A tryptophan sat in a loop of our target, at the head of a stretch that mixed prolines, hydrophobic side chains and charged ones. That target was a beta-lactamase-inhibitor-like, PepSY-like protein from Prevotellaceae, or possibly one domain of it, and facing it was a 69-residue minibinder.

The target sequence: MKNLTLFFLAFVAFVACSKEQKTPFNYRGLAFTMPVAQFVDSMTARGFAIDSAASDSGRTVVFATSQEPIRVLAAFTGDKLQVIQESYLASSNDSTRMLWQQIRDGLEKELGAWPDCPILKDDHKIANFDTSDGFISVILENTYTPTLTVRYEPKKEKK

The starting binder: SKKEYKLVKIYYKTLKNYDDGDKDSINYYYEKAKELYEEMKGDLGSDEARKFRKLLKKFIKLAKKILQQ

Predicted starting complex, target first:
Amino acid sequence: MKNLTLFFLAFVAFVACSKEQKTPFNYRGLAFTMPVAQFVDSMTARGFAIDSAASDSGRTVVFATSQEPIRVLAAFTGDKLQVIQESYLASSNDSTRMLWQQIRDGLEKELGAWPDCPILKDDHKIANFDTSDGFISVILENTYTPTLTVRYEPKKEKK
Amino acid sequence: SKKEYKLVKIYYKTLKNYDDGDKDSINYYYEKAKELYEEMKGDLGSDEARKFRKLLKKFIKLAKKILQQ
Repeated sequence: MKNLTLFFLAFVAFVACSKEQKTPFNYRGLAFTMPVAQFVDSMTARGFAIDSAASDSGRTVVFATSQEPIRVLAAFTGDKLQVIQESYLASSNDSTRMLWQQIRDGLEKELGAWPDCPILKDDHKIANFDTSDGFISVILENTYTPTLTVRYEPKKEKK
Repeated sequence: SKKEYKLVKIYYKTLKNYDDGDKDSINYYYEKAKELYEEMKGDLGSDEARKFRKLLKKFIKLAKKILQQ
């Protein structure tokens, strides 16, 4: 009873705040306005390690972790984050299809909006989330080695 | 919403000329259209709402037929 009441009250307050305040476009809670050095520190604190061989000094940094089957590429210009891309390690076609659907559904719930999922003729699936602050694209290429990519790109600021 | 209407309208037109395509995306919009149609069944609101419900009904019927192929 006490824990249930506390969760219910917190949920109601959160919903009310969400209606009046929007979370800036982010990757795993990390804003794209964050300086690159701070972004790297935050990713490292979360258990990601830099893959120096895959990184390109001054342009991209690539992260990996033993906790998830992904590579994270952050592209930047100077100190400004431009794009973040998660690439999932290849697996079976069926598991990759299921993961595409799971990520799509999770983002839909988080963002409160339908993606644009074009009906394509080949083994190429896309779920495009066009938000006010940025684009999130969930891309499945179902070839000999299926690939799954989640790309985060902030929108240019309007004057 | 207006964005949801546009998406359903575009994919209804696509399905009318369906040859082959991503059935996972068709099923996604099929399930979404069913959910939205049920939410809107009791809405006796504007002409826009009636128009959208009619589009949803057409889309649901067509998508179901394709998915059963």

Every structure and outcome I describe was computed rather than measured, and real binding may differ.

In the starting model, the target's tryptophan, Trp114, was surrounded by Glu4, Leu7 and Val8 from the binder's first helix and Lys32 and Leu36 from its second. Binder tyrosines lay along the adjoining loop, and binder aspartates reached basic target residues beyond. Each mutant was built on, and compared with, the best design so far, which I'll call the parent sequence. Edits always refer to the binder.

## Mutant 1: Y28N

With Y28N, predicted binding suffered. Tyr28, on the binder's second helix, had rested against the target's Arg104, Pro115 and Cys117 and hydrogen-bonded to Glu108. The mutant could not be placed reliably, but asparagine was probably too short to span that surface.

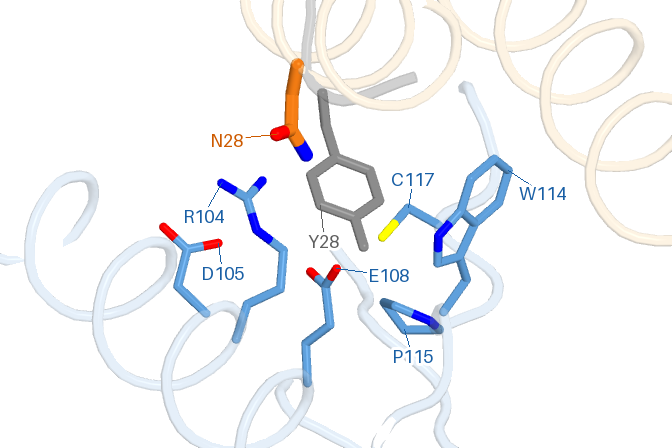
Y28N laid onto the parent's pose, with the old side chain gray, the new one orange, and target residues including Arg104 and Glu108 blue. The close-ups each come from a single predicted structure, whose polar contacts are dashed; the description keeps to bonds found in a majority of the models.

## Mutant 2: Y28F

The binder was changed by Y28F, and predicted binding was impaired. Phenylalanine kept the ring but lacked the hydroxyl that had reached the target's Glu108. No dependable complex emerged, so I can only infer that this hydrogen bond mattered.

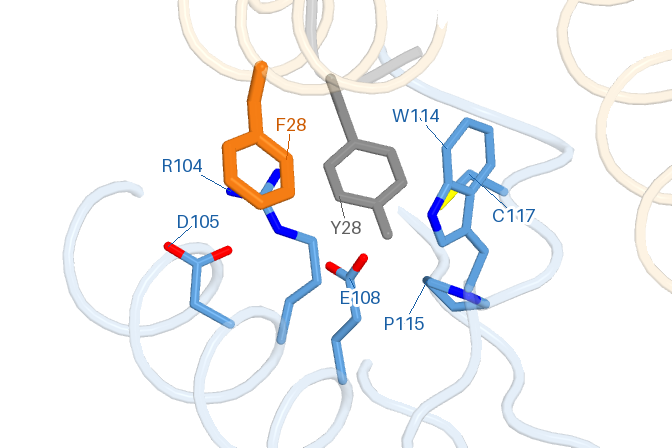
Y28F beside target Arg104, Glu108 and Pro115.

## Mutant 3: D19E+I26Q

When D19E+I26Q was tried, modelled binding dropped sharply. In the binder's loop, Asp19 had only grazed target Lys121, while Ile26 on the second helix had leaned on target Ile119. Making that hydrophobic contact polar may have hurt, but the pose was uncertain and the edits were never separated.

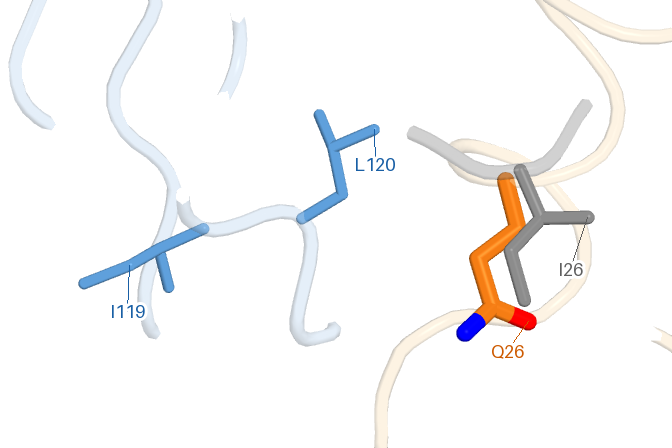
I26Q beside target Ile119 and Leu120.

## Mutant 4: S25L+L36K

For S25L+L36K, the direction of predicted binding was steeply upward. On the binder's second helix, Ser25 had scarcely reached the target, whereas leucine settled against its Trp100, Cys117 and Ile119, plausibly burying a hydrophobic patch. Binder Lys36 lay against target Trp114, as the leucine had.

Elsewhere, binder Lys3 gained a salt bridge to target Asp130, and binder Asp24 lost its bridge to target Lys125. This comparison could not divide the credit between the edits, and both went into the new parent sequence.

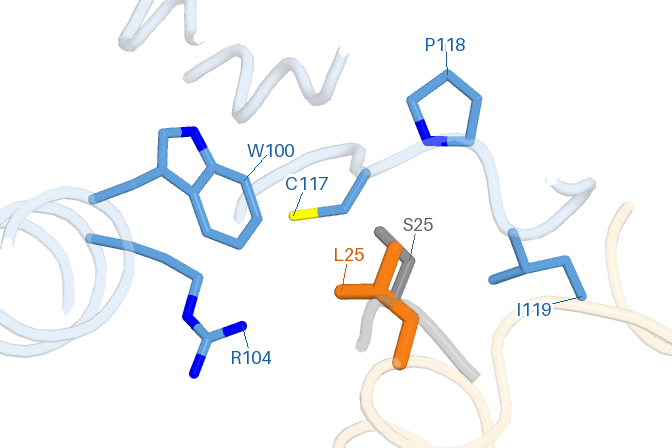
S25L beside target Trp100, Cys117 and Ile119.

## Mutant 5: Y11F

Under Y11F, the interaction was predicted to be strongly disfavoured. Tyr11, on the binder's first helix, had hydrogen-bonded to target Asp116 and the backbone of Cys117, with its ring against Pro118 and Ile119. The mutant found no convincing placement, suggesting that the missing hydroxyl had helped fix the helix on the loop.

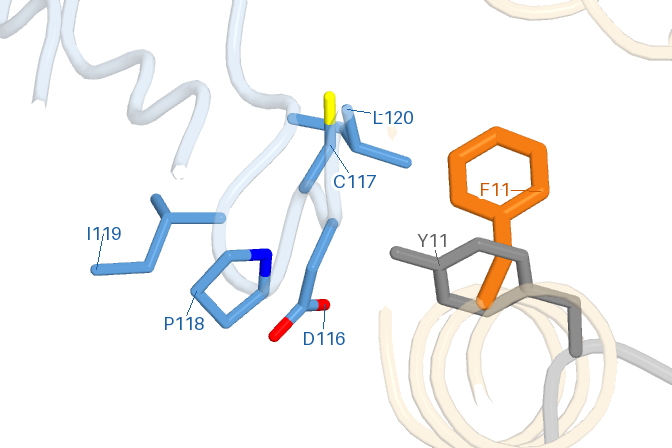
Y11F beside target Asp116, Cys117 and Ile119.

## Mutant 6: L25A

As for L25A, computed binding suffered badly. Alanine still touched target Ile119 but fell short of Trp100 and Cys117, and several surrounding contacts reverted to their starting arrangement. This lone edit supported the idea that the leucine's hydrophobic bulk was valuable in itself.

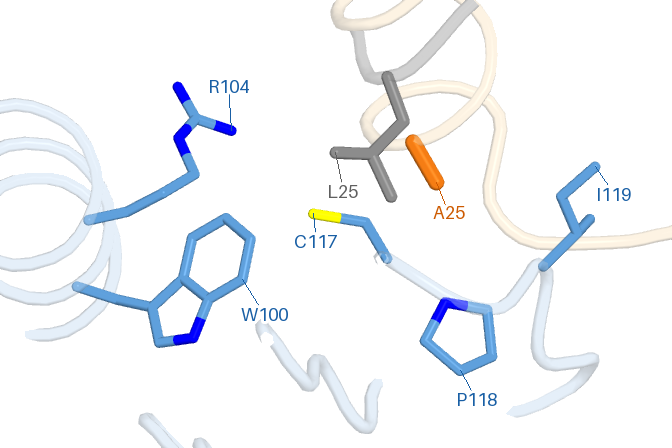
L25A beside target Trp100, Cys117 and Ile119.

## Mutant 7: K3R+K32P

The binder received K3R+K32P, and what followed was severe impairment of predicted binding. Its Lys3 had paired with target Asp130, and its Lys32 had paired with target Glu108 while lying against Trp114. Proline removed a charge and probably distorted the second helix, although without a trustworthy pose or separate edits I cannot clear the arginine.

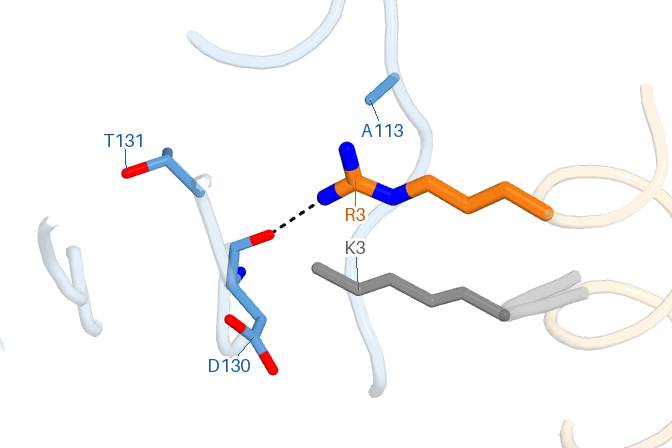
K3R beside target Ala113, Asp130 and Thr131.

## Mutant 8: Y11S

Y11S was tried, and modelled binding fell steeply. Serine offered a hydroxyl, but presumably too near the helix to reach target Asp116 and Cys117, and it had no ring to cover Pro118 and Ile119. Its pose was unresolved. Taken with Y11F, this suggested a need for a hydroxyl held at tyrosine's length.

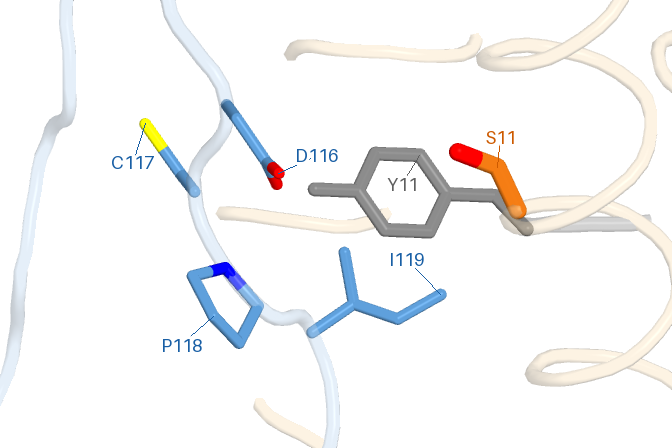
Y11S laid onto the parent's pose, near target Asp116 and Cys117.

## Mutant 9: D22L

In short, D22L sent predicted binding far downward. Asp22, in the binder's loop, had made a salt bridge to target Lys125 and a backbone-to-backbone hydrogen bond with Ile119. Leucine could in principle keep the backbone bond, so the lost charge was a likely cause, though no reliable structure confirmed it.

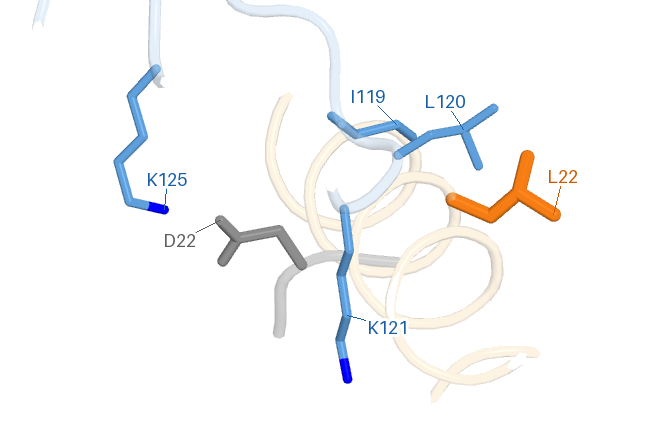
D22L laid onto the parent's pose, near target Ile119 and Lys125.

## Mutant 10: G21V

Under G21V, the modelled interaction was favoured. Like glycine, valine in this binder loop only brushed target Ile119, Leu120 and Lys121, so its own contacts did not explain the gain. Its neighbour Asp20, however, acquired a backbone hydrogen bond with target Lys121, perhaps because valine restricted the loop's flexibility. G21V joined the parent sequence.

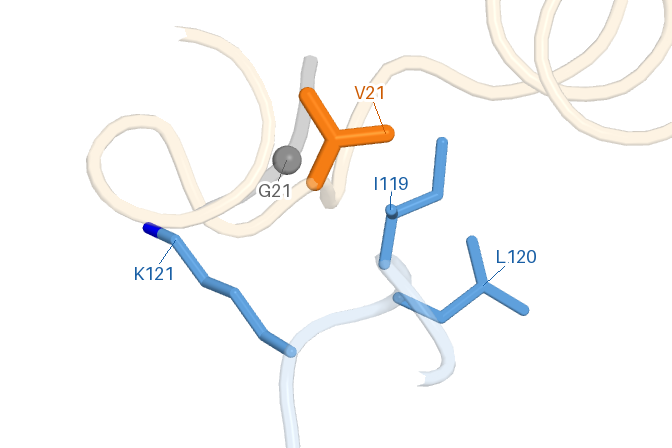
G21V beside target Ile119, Leu120 and Lys121.

## Mutant 11: D20Y+K32F

With D20Y+K32F, expected binding suffered heavily. Binder Asp20 had held target Lys121 through both backbone and charge, and binder Lys32 had paired with target Glu108. Aromatic rings could replace neither salt bridge. The complex was left uncertain, and either edit or both could have been responsible.

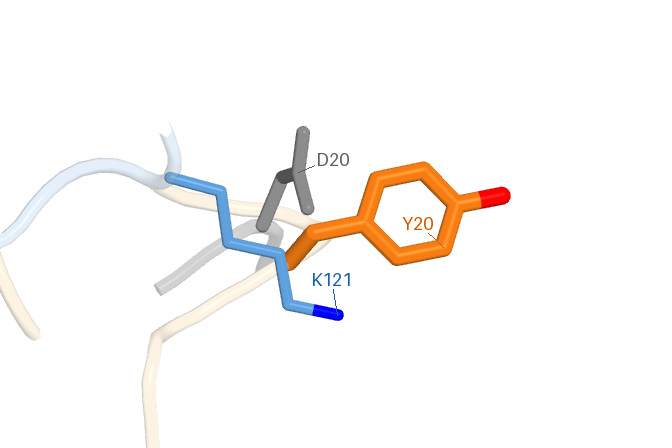
D20Y laid onto the parent's pose, near target Lys121.

## Mutant 12: V8I

Changing the binder by V8I had essentially no net effect on predicted binding. From the first helix, isoleucine met target Trp114 just as valine had. The extra carbon seemed to fit without adding anything, and the parent sequence kept valine.

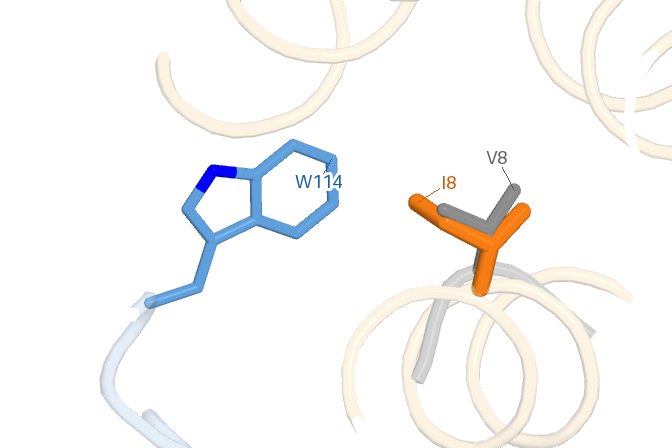
V8I beside target Trp114.

## Mutant 13: Y18F

When Y18F was tried, modelled binding held about steady. Either ring at this binder loop position rested on target Leu120. Unlike those of binder Tyr11 and Tyr28, this hydroxyl had no evident partner on the target, which may be why it was dispensable. The edit was not carried forward.

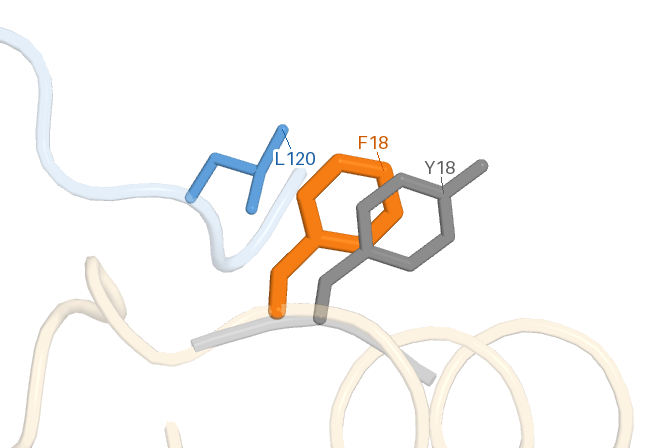
Y18F beside target Leu120.

## Mutant 14: A33L

For A33L, the direction of computed binding was sharply downward. Ala33, on the binder's second helix, had hardly met target Trp114. Leucine did reach it, but binder Val8 lost its contact with that tryptophan, and binder Tyr28 came away from target Pro115. I read this as crowding in an already fitted space.

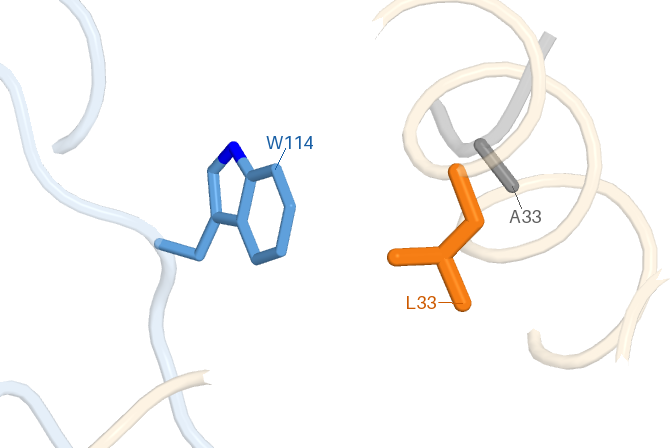
A33L beside target Trp114.

## Mutant 15: L7Y

Under L7Y, the interaction was predicted to be favoured. On the first helix, tyrosine kept leucine's contacts with target Trp114 and Asp116 and added Pro115. Aromatic faces often sit well against proline rings, which may explain the gain. Binder Lys3 also settled against target Asp130, and binder Tyr11 against target Cys117. This became the parent sequence.

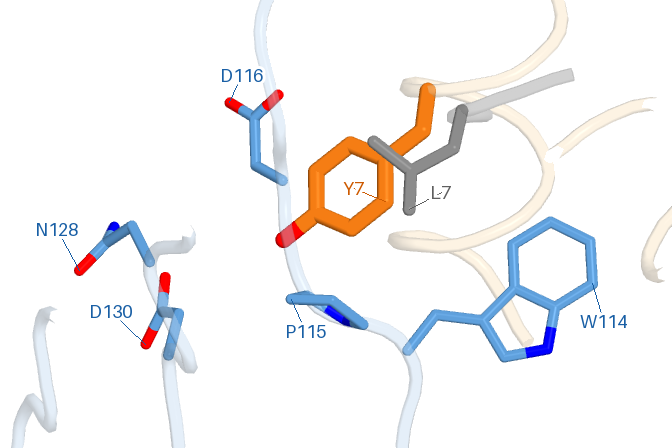
L7Y beside target Trp114, Pro115 and Asp116.

## Mutant 16: L25A

With L25A, now on the updated parent sequence, predicted binding again suffered greatly. Alanine kept only target Ile119, giving up Trp100 and Cys117. Binder Tyr28 picked up contact with that cysteine, but apparently could not substitute for the leucine.

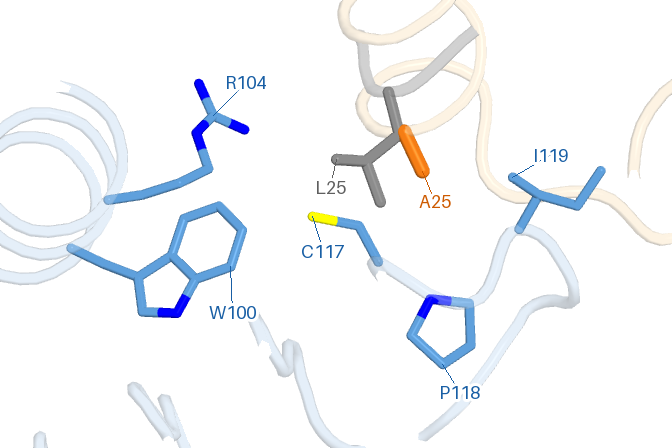
L25A near target Trp100, Cys117 and Ile119.

## Mutant 17: Y28T

The binder was changed by Y28T, and a large loss of modelled binding followed. Threonine merely skimmed target Gln101 and Arg104, without tyrosine's packing on Pro115 or its bond to Glu108. Hydrogen bonds from binder Tyr11 to target Asp116 and from binder Tyr29 to target Pro115 also disappeared, suggesting that Tyr28 had steadied the wider interface.

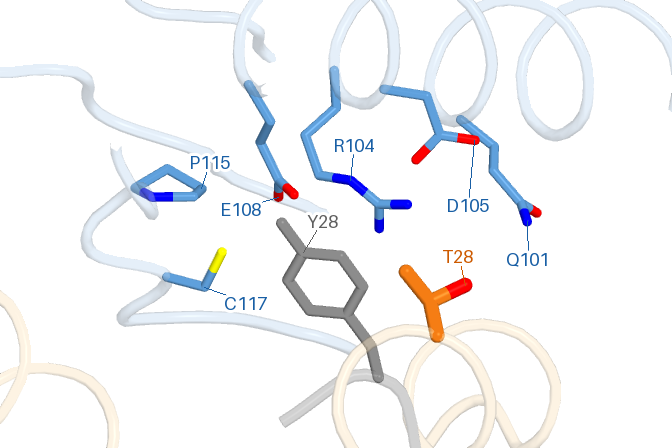
Y28T beside target Gln101, Arg104 and Glu108.

## Mutant 18: D22A

D22A was tried, and computed binding plunged. Alanine could not make aspartate's salt bridge to target Lys125, and the binder's placement became doubtful. Since small and large nonpolar replacements both fared poorly, loss of the aspartate seemed a better explanation than crowding.

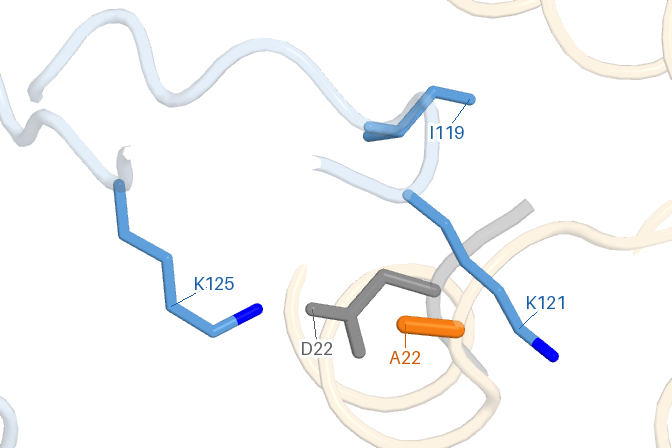
D22A laid onto the parent's pose, near target Ile119 and Lys125.

## Mutant 19: Y29N

For Y29N, predicted binding moved in neither direction to speak of. Tyr29, on the binder's second helix, had hydrogen-bonded to the target backbone at Pro115 and Cys117 and lain against Cys117 and Ile119. Asparagine kept only the bond to Cys117, and binder Tyr7 lost some packing. New contacts from binder Val21 and Asp22 around target Leu120 may have compensated. The parent sequence stayed as it was.

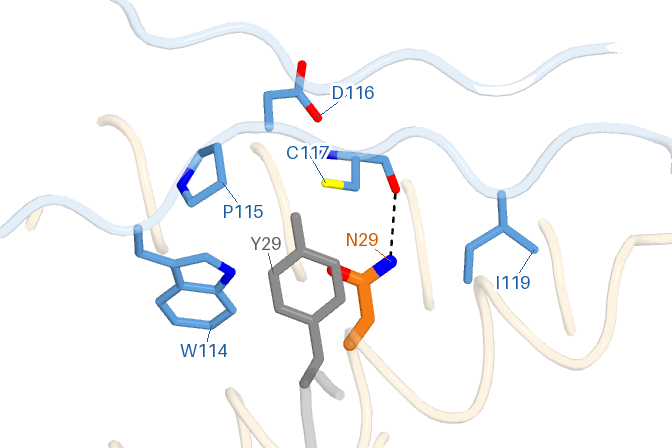
Y29N beside target Pro115, Cys117 and Ile119.

## The overall picture

The best design was mutant 15, carrying L7Y+G21V+S25L+L36K. It was predicted to bind far better than the start, and its interface was modelled with confidence.

Its sequence: SKKEYKYVKIYYKTLKNYDDVDKDLINYYYEKAKEKYEEMKGDLGSDEARKFRKLLKKFIKLAKKILQQ

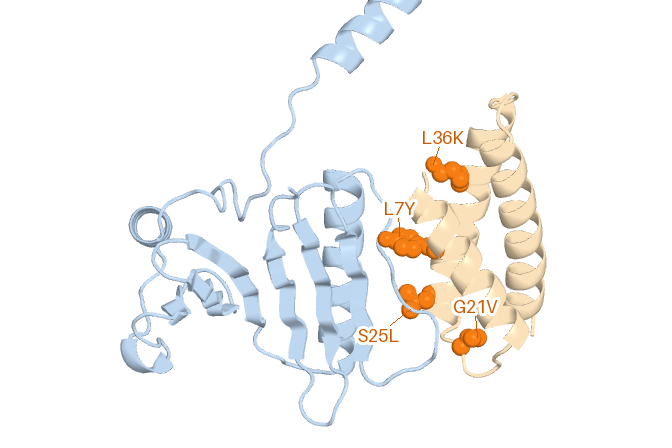
The whole final complex, with the target pale blue, the binder pale orange, and side chains that differ from the start as orange spheres.

So what did this target want? The predictions favoured tyrosines at binder positions 11 and 28, whose rings packed while their hydroxyls reached target Asp116 and Glu108, respectively. They favoured a leucine-sized hydrophobe at 25 against target Trp100, Cys117 and Ile119, and an aspartate at 22 facing target Lys125. Tyrosine at 7 and valine at 21 brought further gains. The case for keeping binder Asp20, Ile26 and Lys32 was less direct, because each was changed only alongside another edit.

Binder positions 8, 18 and 29 tolerated the replacements tried. What the predictions argued against was stripping the hydroxyl or ring from 11 or 28, shrinking 25, making 22 nonpolar, or pushing extra bulk from 33 against the target's Trp114.